The target was the DRBM domain of the double-stranded RNA-binding protein Staufen homolog from Aplysia californica.

Target sequence: SEISLVHEIALRRNMVVQFEVIRETGPPHMKNFLTRCTVADMVTEGEGNSKKTSKKKAAELMLEELRK

Starting nanobody, numbered sequentially along the chain: EVQLVESGGGLVQPGGSLRLSCAASGFTISNNFMSWVRQAPGKGLEWIGVITPSGNAYYNPSLKSLVTISRDNSKNTLYLQMNSLRAEDTATYYCARWDVDGFGLGDFEDFIWGQGTTVTVSS

This is the structural model for those sequences.
């Protein structure tokens, strides 16, 4: 998964990874989550309709940053 | 039912070696991030290292020279080899599955823990 790859890359490079849900909005049946991924000094944020989906999106965007 | 059962702990002399085992059931260890963590009496949890699905192992830098993590996928068993043991290595050692897809946000919050096995290093 994208989340697993972020963790393995960070482990290899001795970098700290943090995921944090920074916003939860909307009614109970239409929740929207924003999750922030931080790896060293890089930051990405992903949205999703569940905590897992938002975490996965943040990780996907972080993989793009890590490849630069 | 997910279970992790550690074994192999006991009394060992300083300078000795010991291999701990962790038998897993209810899931496949080769598909998961698997960690070892220890807790010395009266101290907090100390992460030892992790073996990833790719088969690579990564370690706490302060322990890297003393430990090796490996697994036997056919036995669904995780191992921790410890060498050159010192009194300060006396601790309860835990096997854990790290659910990297989980909902936790802090250290060790996404860990599914075994029951632990106690290692005592003493003359």
């Amino acid at each position: 998964s994208e989340i697993s790859l972020v963790h393995e890359i960070a482990l290899r490079r001795n970098m700290v990874v943090q995921f944090e849900v920074i916003r939860e909005t909307g009614p109970p049946h239409m929740k929207n989550f924003l999750t922030r991924c931080t790896v060293a000094d890089m930051v990405t944020e992903g949205e999703g309709n569940s905590k897992k989906t938002s975490k996965k999106k943040a990780a996907e965007l972080m993989l793009e940053e890590l490849r630069k | 039912e997910v279970q992790l059962v550690e074994s192999g702990g006991g009394l060992v002399q300083p300078g000795g070696s010991l291999r701990l085992s962790c038998a897993a059931s209810g899931f496949t260890i080769s598909n998961n991030f698997m960690s070892w963590v220890r807790q010395a009496p009266g101290k907090g949890l100390e992460w030892i290292g992790v073996i990833t699905p790719s088969g690579n192992a990564y370690y706490n830098p302060s322990l890297k020279s003393l430990v090796t993590i490996s697994r036997d996928n056919s036995k669904n068993t995780l191992y921790l080899q410890m060498n050159s043991l010192r009194a300060e290595d006396t601790a309860t050692y835990y096997c854990a599955r790290w659910d990297v897809d989980g909902f936790g946000l802090g250290d060790f919050e996404d860990f599914i823990w075994g029951q632990g096995t106690t290692v005592t290093v003493s003359s």

All structures and binding outcomes here were predicted by computation, and none was measured in an assay.

The first candidate carried N56S/Y58R/W98F/G104E and was predicted to be a far worse binder than the starting design, the initial reference. In the binder's CDR2, N56 and Y58 had hydrogen-bonded to E8 on a target helix, and Y58 had also rested against target L11 and R12. In CDR3, W98 had met target H7, while G104 grazed target K55. The candidate could not be placed reliably on the target, and no single substitution could be blamed.

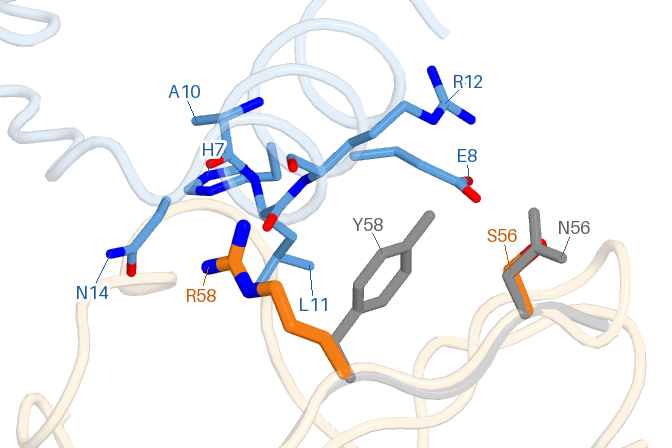
Y58R and N56S are laid onto the earlier pose beside target H7, E8, L11 and R12, with old side chains gray, new ones orange and target residues blue. Here and below, any dashes link polar atoms that lie close in one sampled model; the text follows the consensus of the predictions, so the two can differ.

When F33L was introduced into CDR1 of the reference, predicted binding declined. Phenylalanine had spanned target S4 and H7, whereas leucine reached only S4, suggesting that the broad ring covered this helix better. CDR3 contacts also shifted, and a new salt bridge from binder D101 to target K52 did not compensate.

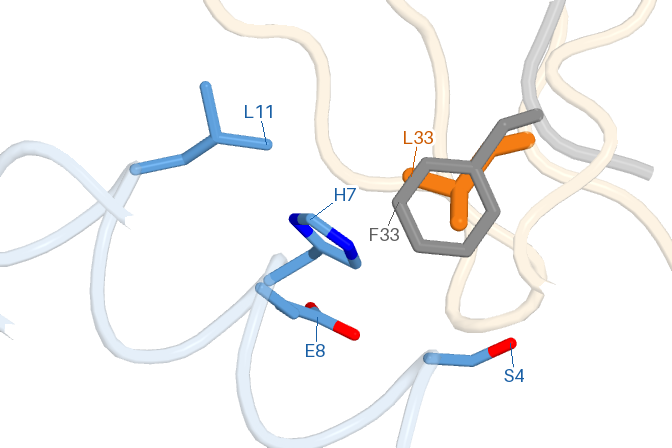
F33L is shown with target S4, H7, E8 and L11.

By the model's reckoning, Y58I made a far weaker binder than the reference. No dependable complex emerged. Isoleucine kept hydrophobic character but offered neither the hydroxyl that had bonded to target E8 nor the ring that had lain along target L11 and R12, and either loss could have mattered.

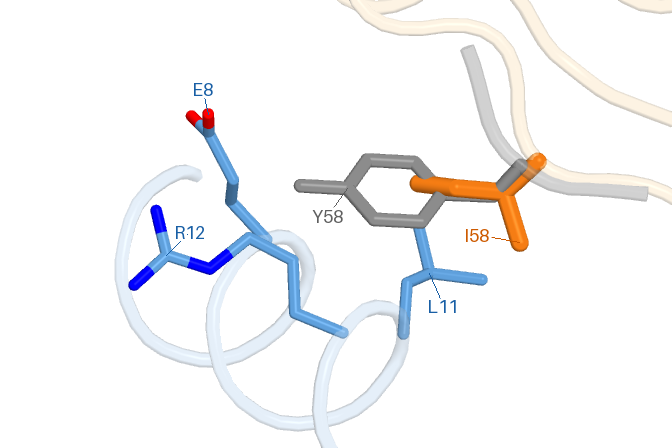
Y58I is shown with target E8, L11 and R12.

Against the reference, V100Q lost on predicted affinity. This CDR3 valine had nestled against target S4 and H7 while its backbone hydrogen-bonded to target K55. A polar amide may have suited that spot poorly, although the candidate's placement was too uncertain to tell.

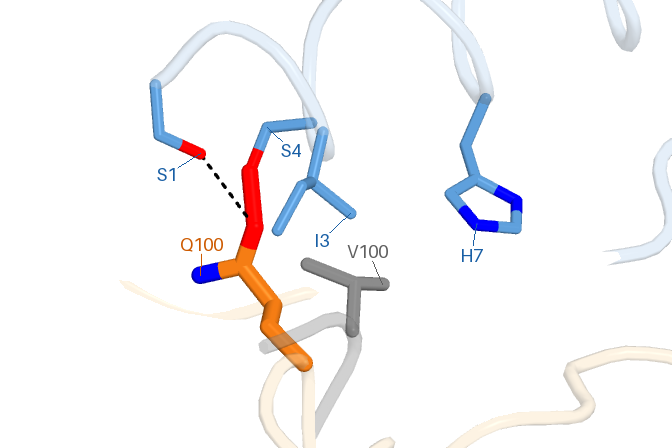
V100Q appears beside target S1, I3, S4 and H7.

The V100A candidate was modelled as a worse binder than the reference. Its position on the target was also unresolved. Alanine was nonpolar but probably too short to replace valine against target S4 and H7. Together, the two substitutions suggested a need for hydrophobic bulk.

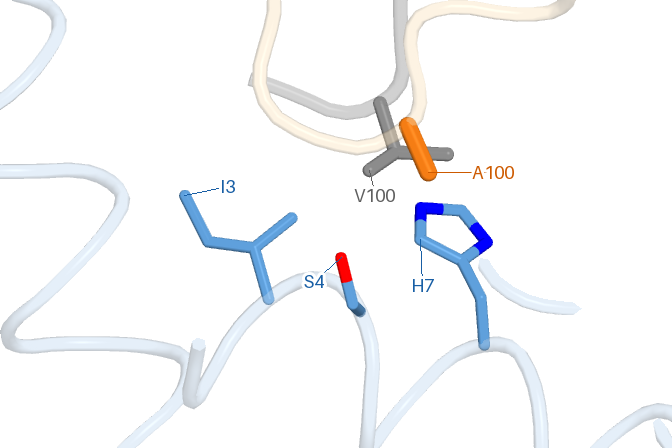
V100A appears beside target I3, S4 and H7.

When S54Y/F103W/G106Y/D107I was introduced, predicted binding improved, and this candidate became the reference. In CDR2, Y54 traded serine's hydrogen bond to target E8 for broader contact with target S4, L5 and E8. In CDR3, F103 had touched target K51 and K52, while the larger W103 reached target strand residues F19, E20 and V21, plus T35, K51 and K55. Binder positions 106 and 107 made no consistent contact before or after. Greater surface coverage plausibly helped, but the credit could not be divided.

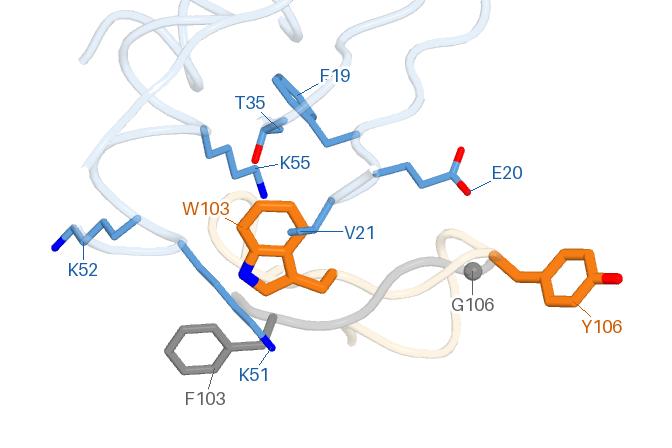
F103W and G106Y are shown with the old binder laid onto the new pose, along with target F19, E20, V21, T35, K51 and K55.

By the model's reckoning, V100L made a stronger binder than the reference, and it was carried forward. Leucine kept the contact with target H7 and the backbone bond to target K55, and also reached target I3 and S4. Binder W98 gained contact with target L11. Given the glutamine and alanine results, extra nonpolar reach was the likely benefit.

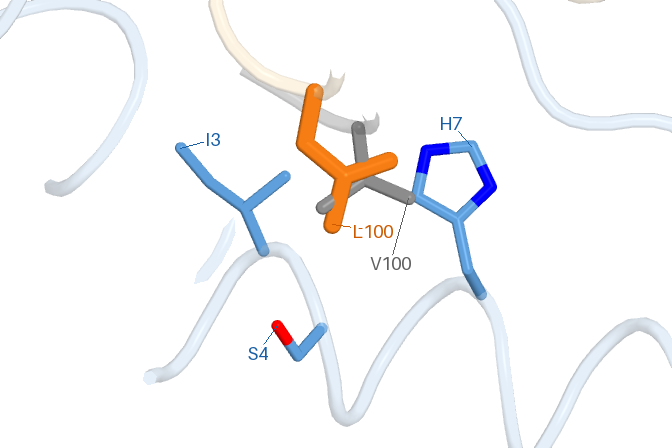
V100L is drawn with target I3, S4 and H7.

Against the new reference, Y54S/L100V/W103F/F108Y lost heavily on predicted affinity. Three of these substitutions restored starting residues. S54 regained its bond to target E8 but left target S4 and L5, V100 lost target S4, and F103 lost target F19, E20 and T35. Position 108 in CDR3 had no persistent contact either way. The smaller footprint offered a plausible collective explanation.

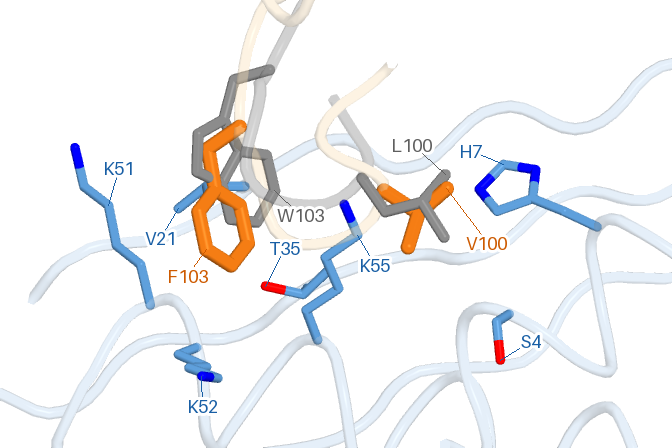
W103F and L100V are drawn with target S4, H7, V21, T35, K51, K52 and K55.

The Y54R/D101E/G102W/L105S candidate was predicted to be a far worse binder than the reference. R54 kept only target E8, W102 lacked glycine's backbone bond to target K55, and S105 lost a glancing contact with target Q18. E101 formed a salt bridge with target K52, which aspartate had only brushed, but that was apparently too little to offset the other changes.

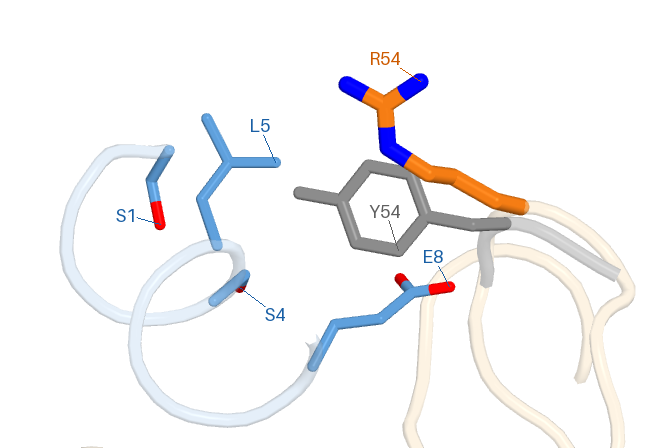
Y54R is shown with target S1, S4, L5 and E8.

When V50M was introduced into CDR2, predicted binding declined sharply. Valine had sat against target L11. Methionine only skimmed it, and binder W98 lost its contact with that leucine too. The longer, flexible side chain may have disturbed a snug hydrophobic cluster.

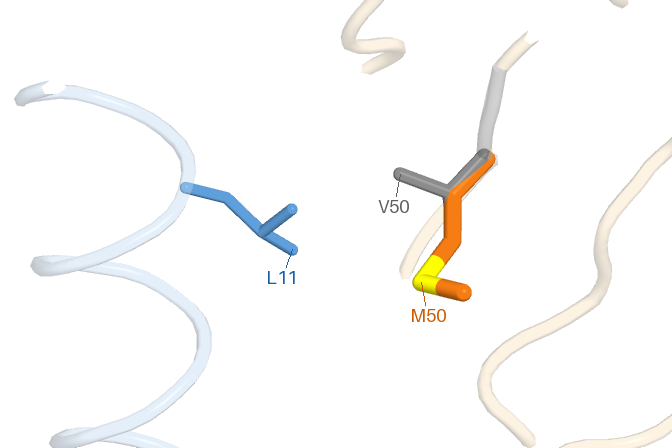
V50M is shown with target L11.

By the model's reckoning, Y58Q made a far weaker binder than the reference. It yielded no trustworthy bound arrangement. Glutamine could in principle have donated a hydrogen bond to target E8, so that ability alone seemed insufficient without tyrosine's shape and its contact with target L11 and R12.

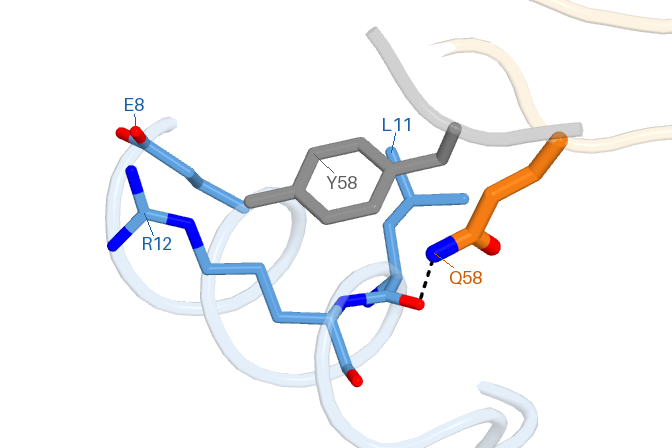
Y58Q appears beside target E8, L11 and R12.

Against the reference, W103Y won on predicted affinity and became the new reference. Tryptophan had touched target F19, E20, V21, T35, K51 and K55, yet tyrosine retained only K51. These contacts did not explain the gain. Tyrosine may have let the neighbouring CDR3 residues settle more comfortably, but that remained conjecture.

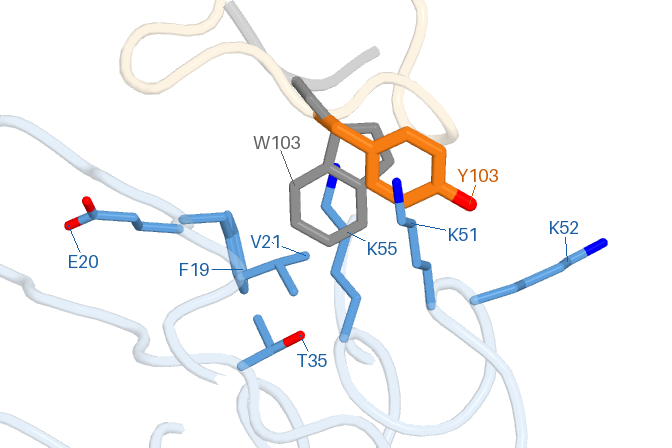
W103Y appears with target F19, E20, V21, T35, K51, K52 and K55.

The Y106R candidate was modelled as a far worse binder than the reference. Although Y106 had made no consistent contact when first introduced, in this reference it lay against target V16 and Q18 and hydrogen-bonded to Q18. Arginine kept none of this. Binder L105 also lost target Q18 and its backbone bond to target F19, and binder I107 lost target H7, although Y103 gained contacts. The ring at 106 probably helped hold the loop along the target strand.

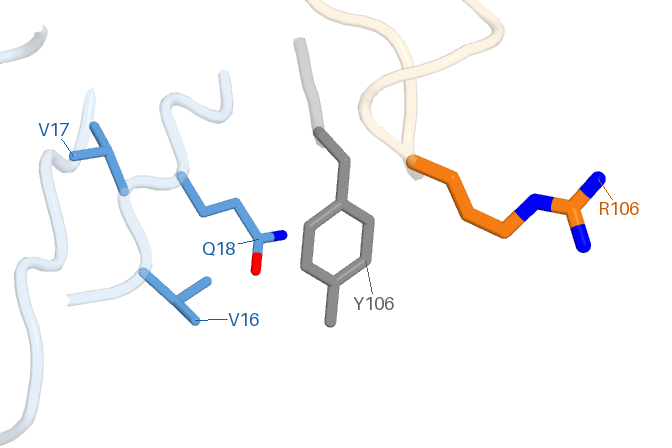
Y106R is drawn with target V16, V17 and Q18.

When L105S was introduced alone, predicted binding declined. This CDR3 leucine had covered target Q18 and E20 while pairing backbone to backbone with target F19. Serine made no lasting contact, and binder Y106 lost its hold on target V16 and Q18. The two binder neighbours thus appeared to support each other.

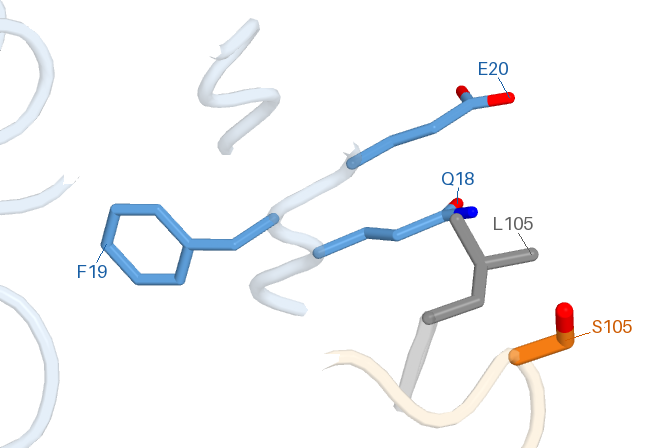
L105S is drawn with target Q18, F19 and E20.

By the model's reckoning, G104Y made a far weaker binder than the reference. Both residues only grazed target F19, but binder L105 lost its side-chain contacts with target Q18 and E20, and Y106 lost its hydrogen bond to target Q18. Glycine's small size or backbone freedom probably allowed the loop shape these contacts required.

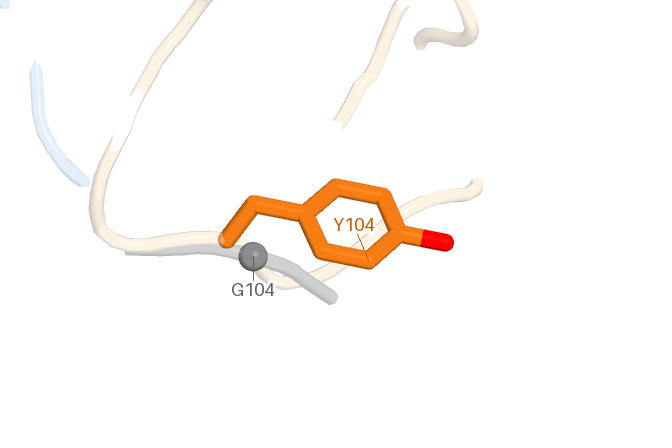
G104Y is shown with no target residue near enough to be drawn.

Against the reference, Y58N lost by a wide margin on predicted affinity. No reliable placement was found. Short, polar asparagine presumably could not span target E8, L11 and R12 as tyrosine had, in keeping with the other substitutions at this position.

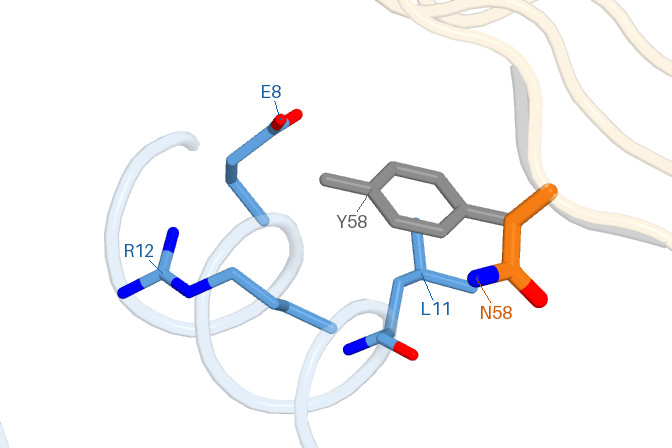
Y58N is laid onto the earlier pose beside target E8, L11 and R12.

The best design overall was the W103Y candidate, which differed from the start by S54Y/V100L/F103Y/G106Y/D107I. It was predicted to bind far better than the starting nanobody, with a confidently modelled interface.

Final sequence: EVQLVESGGGLVQPGGSLRLSCAASGFTISNNFMSWVRQAPGKGLEWIGVITPYGNAYYNPSLKSLVTISRDNSKNTLYLQMNSLRAEDTATYYCARWDLDGYGLYIFEDFIWGQGTTVTVSS

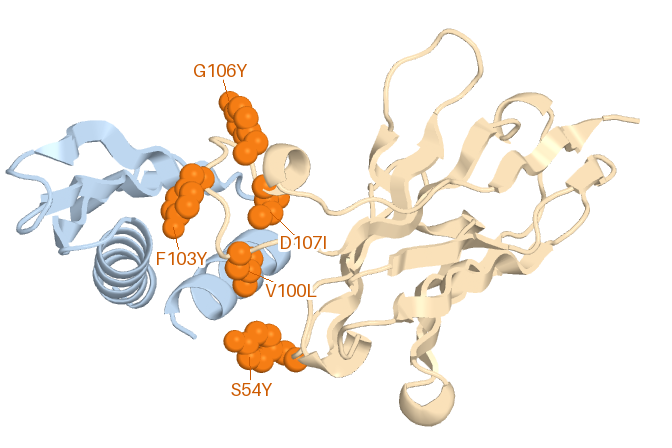
The whole final complex is shown with the target pale blue, the binder pale orange and side chains that differ from the start as orange spheres.

Taken together, the predictions favored a binder that covered both the target's helix and its nearby strand. On the helix, they favored aromatic F33 across target S4 and H7, compact V50 beside W47 and W98 around target L11, and the longer aliphatic L100 against target I3, S4 and H7. Binder T52, N56 and Y58 supplied hydrogen bonds to target E8, and every candidate that replaced Y58 fared far worse. Binder Y54 and I107 added helix contacts, though neither was tested alone.

Along the strand, the predictions favored glycine at binder position 104, leucine at 105 against target Q18 and E20, and tyrosine at 106 against target V16 and Q18. Nearby, they preferred tyrosine to tryptophan at 103, with the backbones of binder L100 and G102 bonded to target K55. They argued against shrinking position 100, making 100 or 105 polar, enlarging 50 or 104, and removing the rings at 33, 58 or 106. Neither an added salt bridge nor a wider spread of contacts at one residue guaranteed better predicted binding.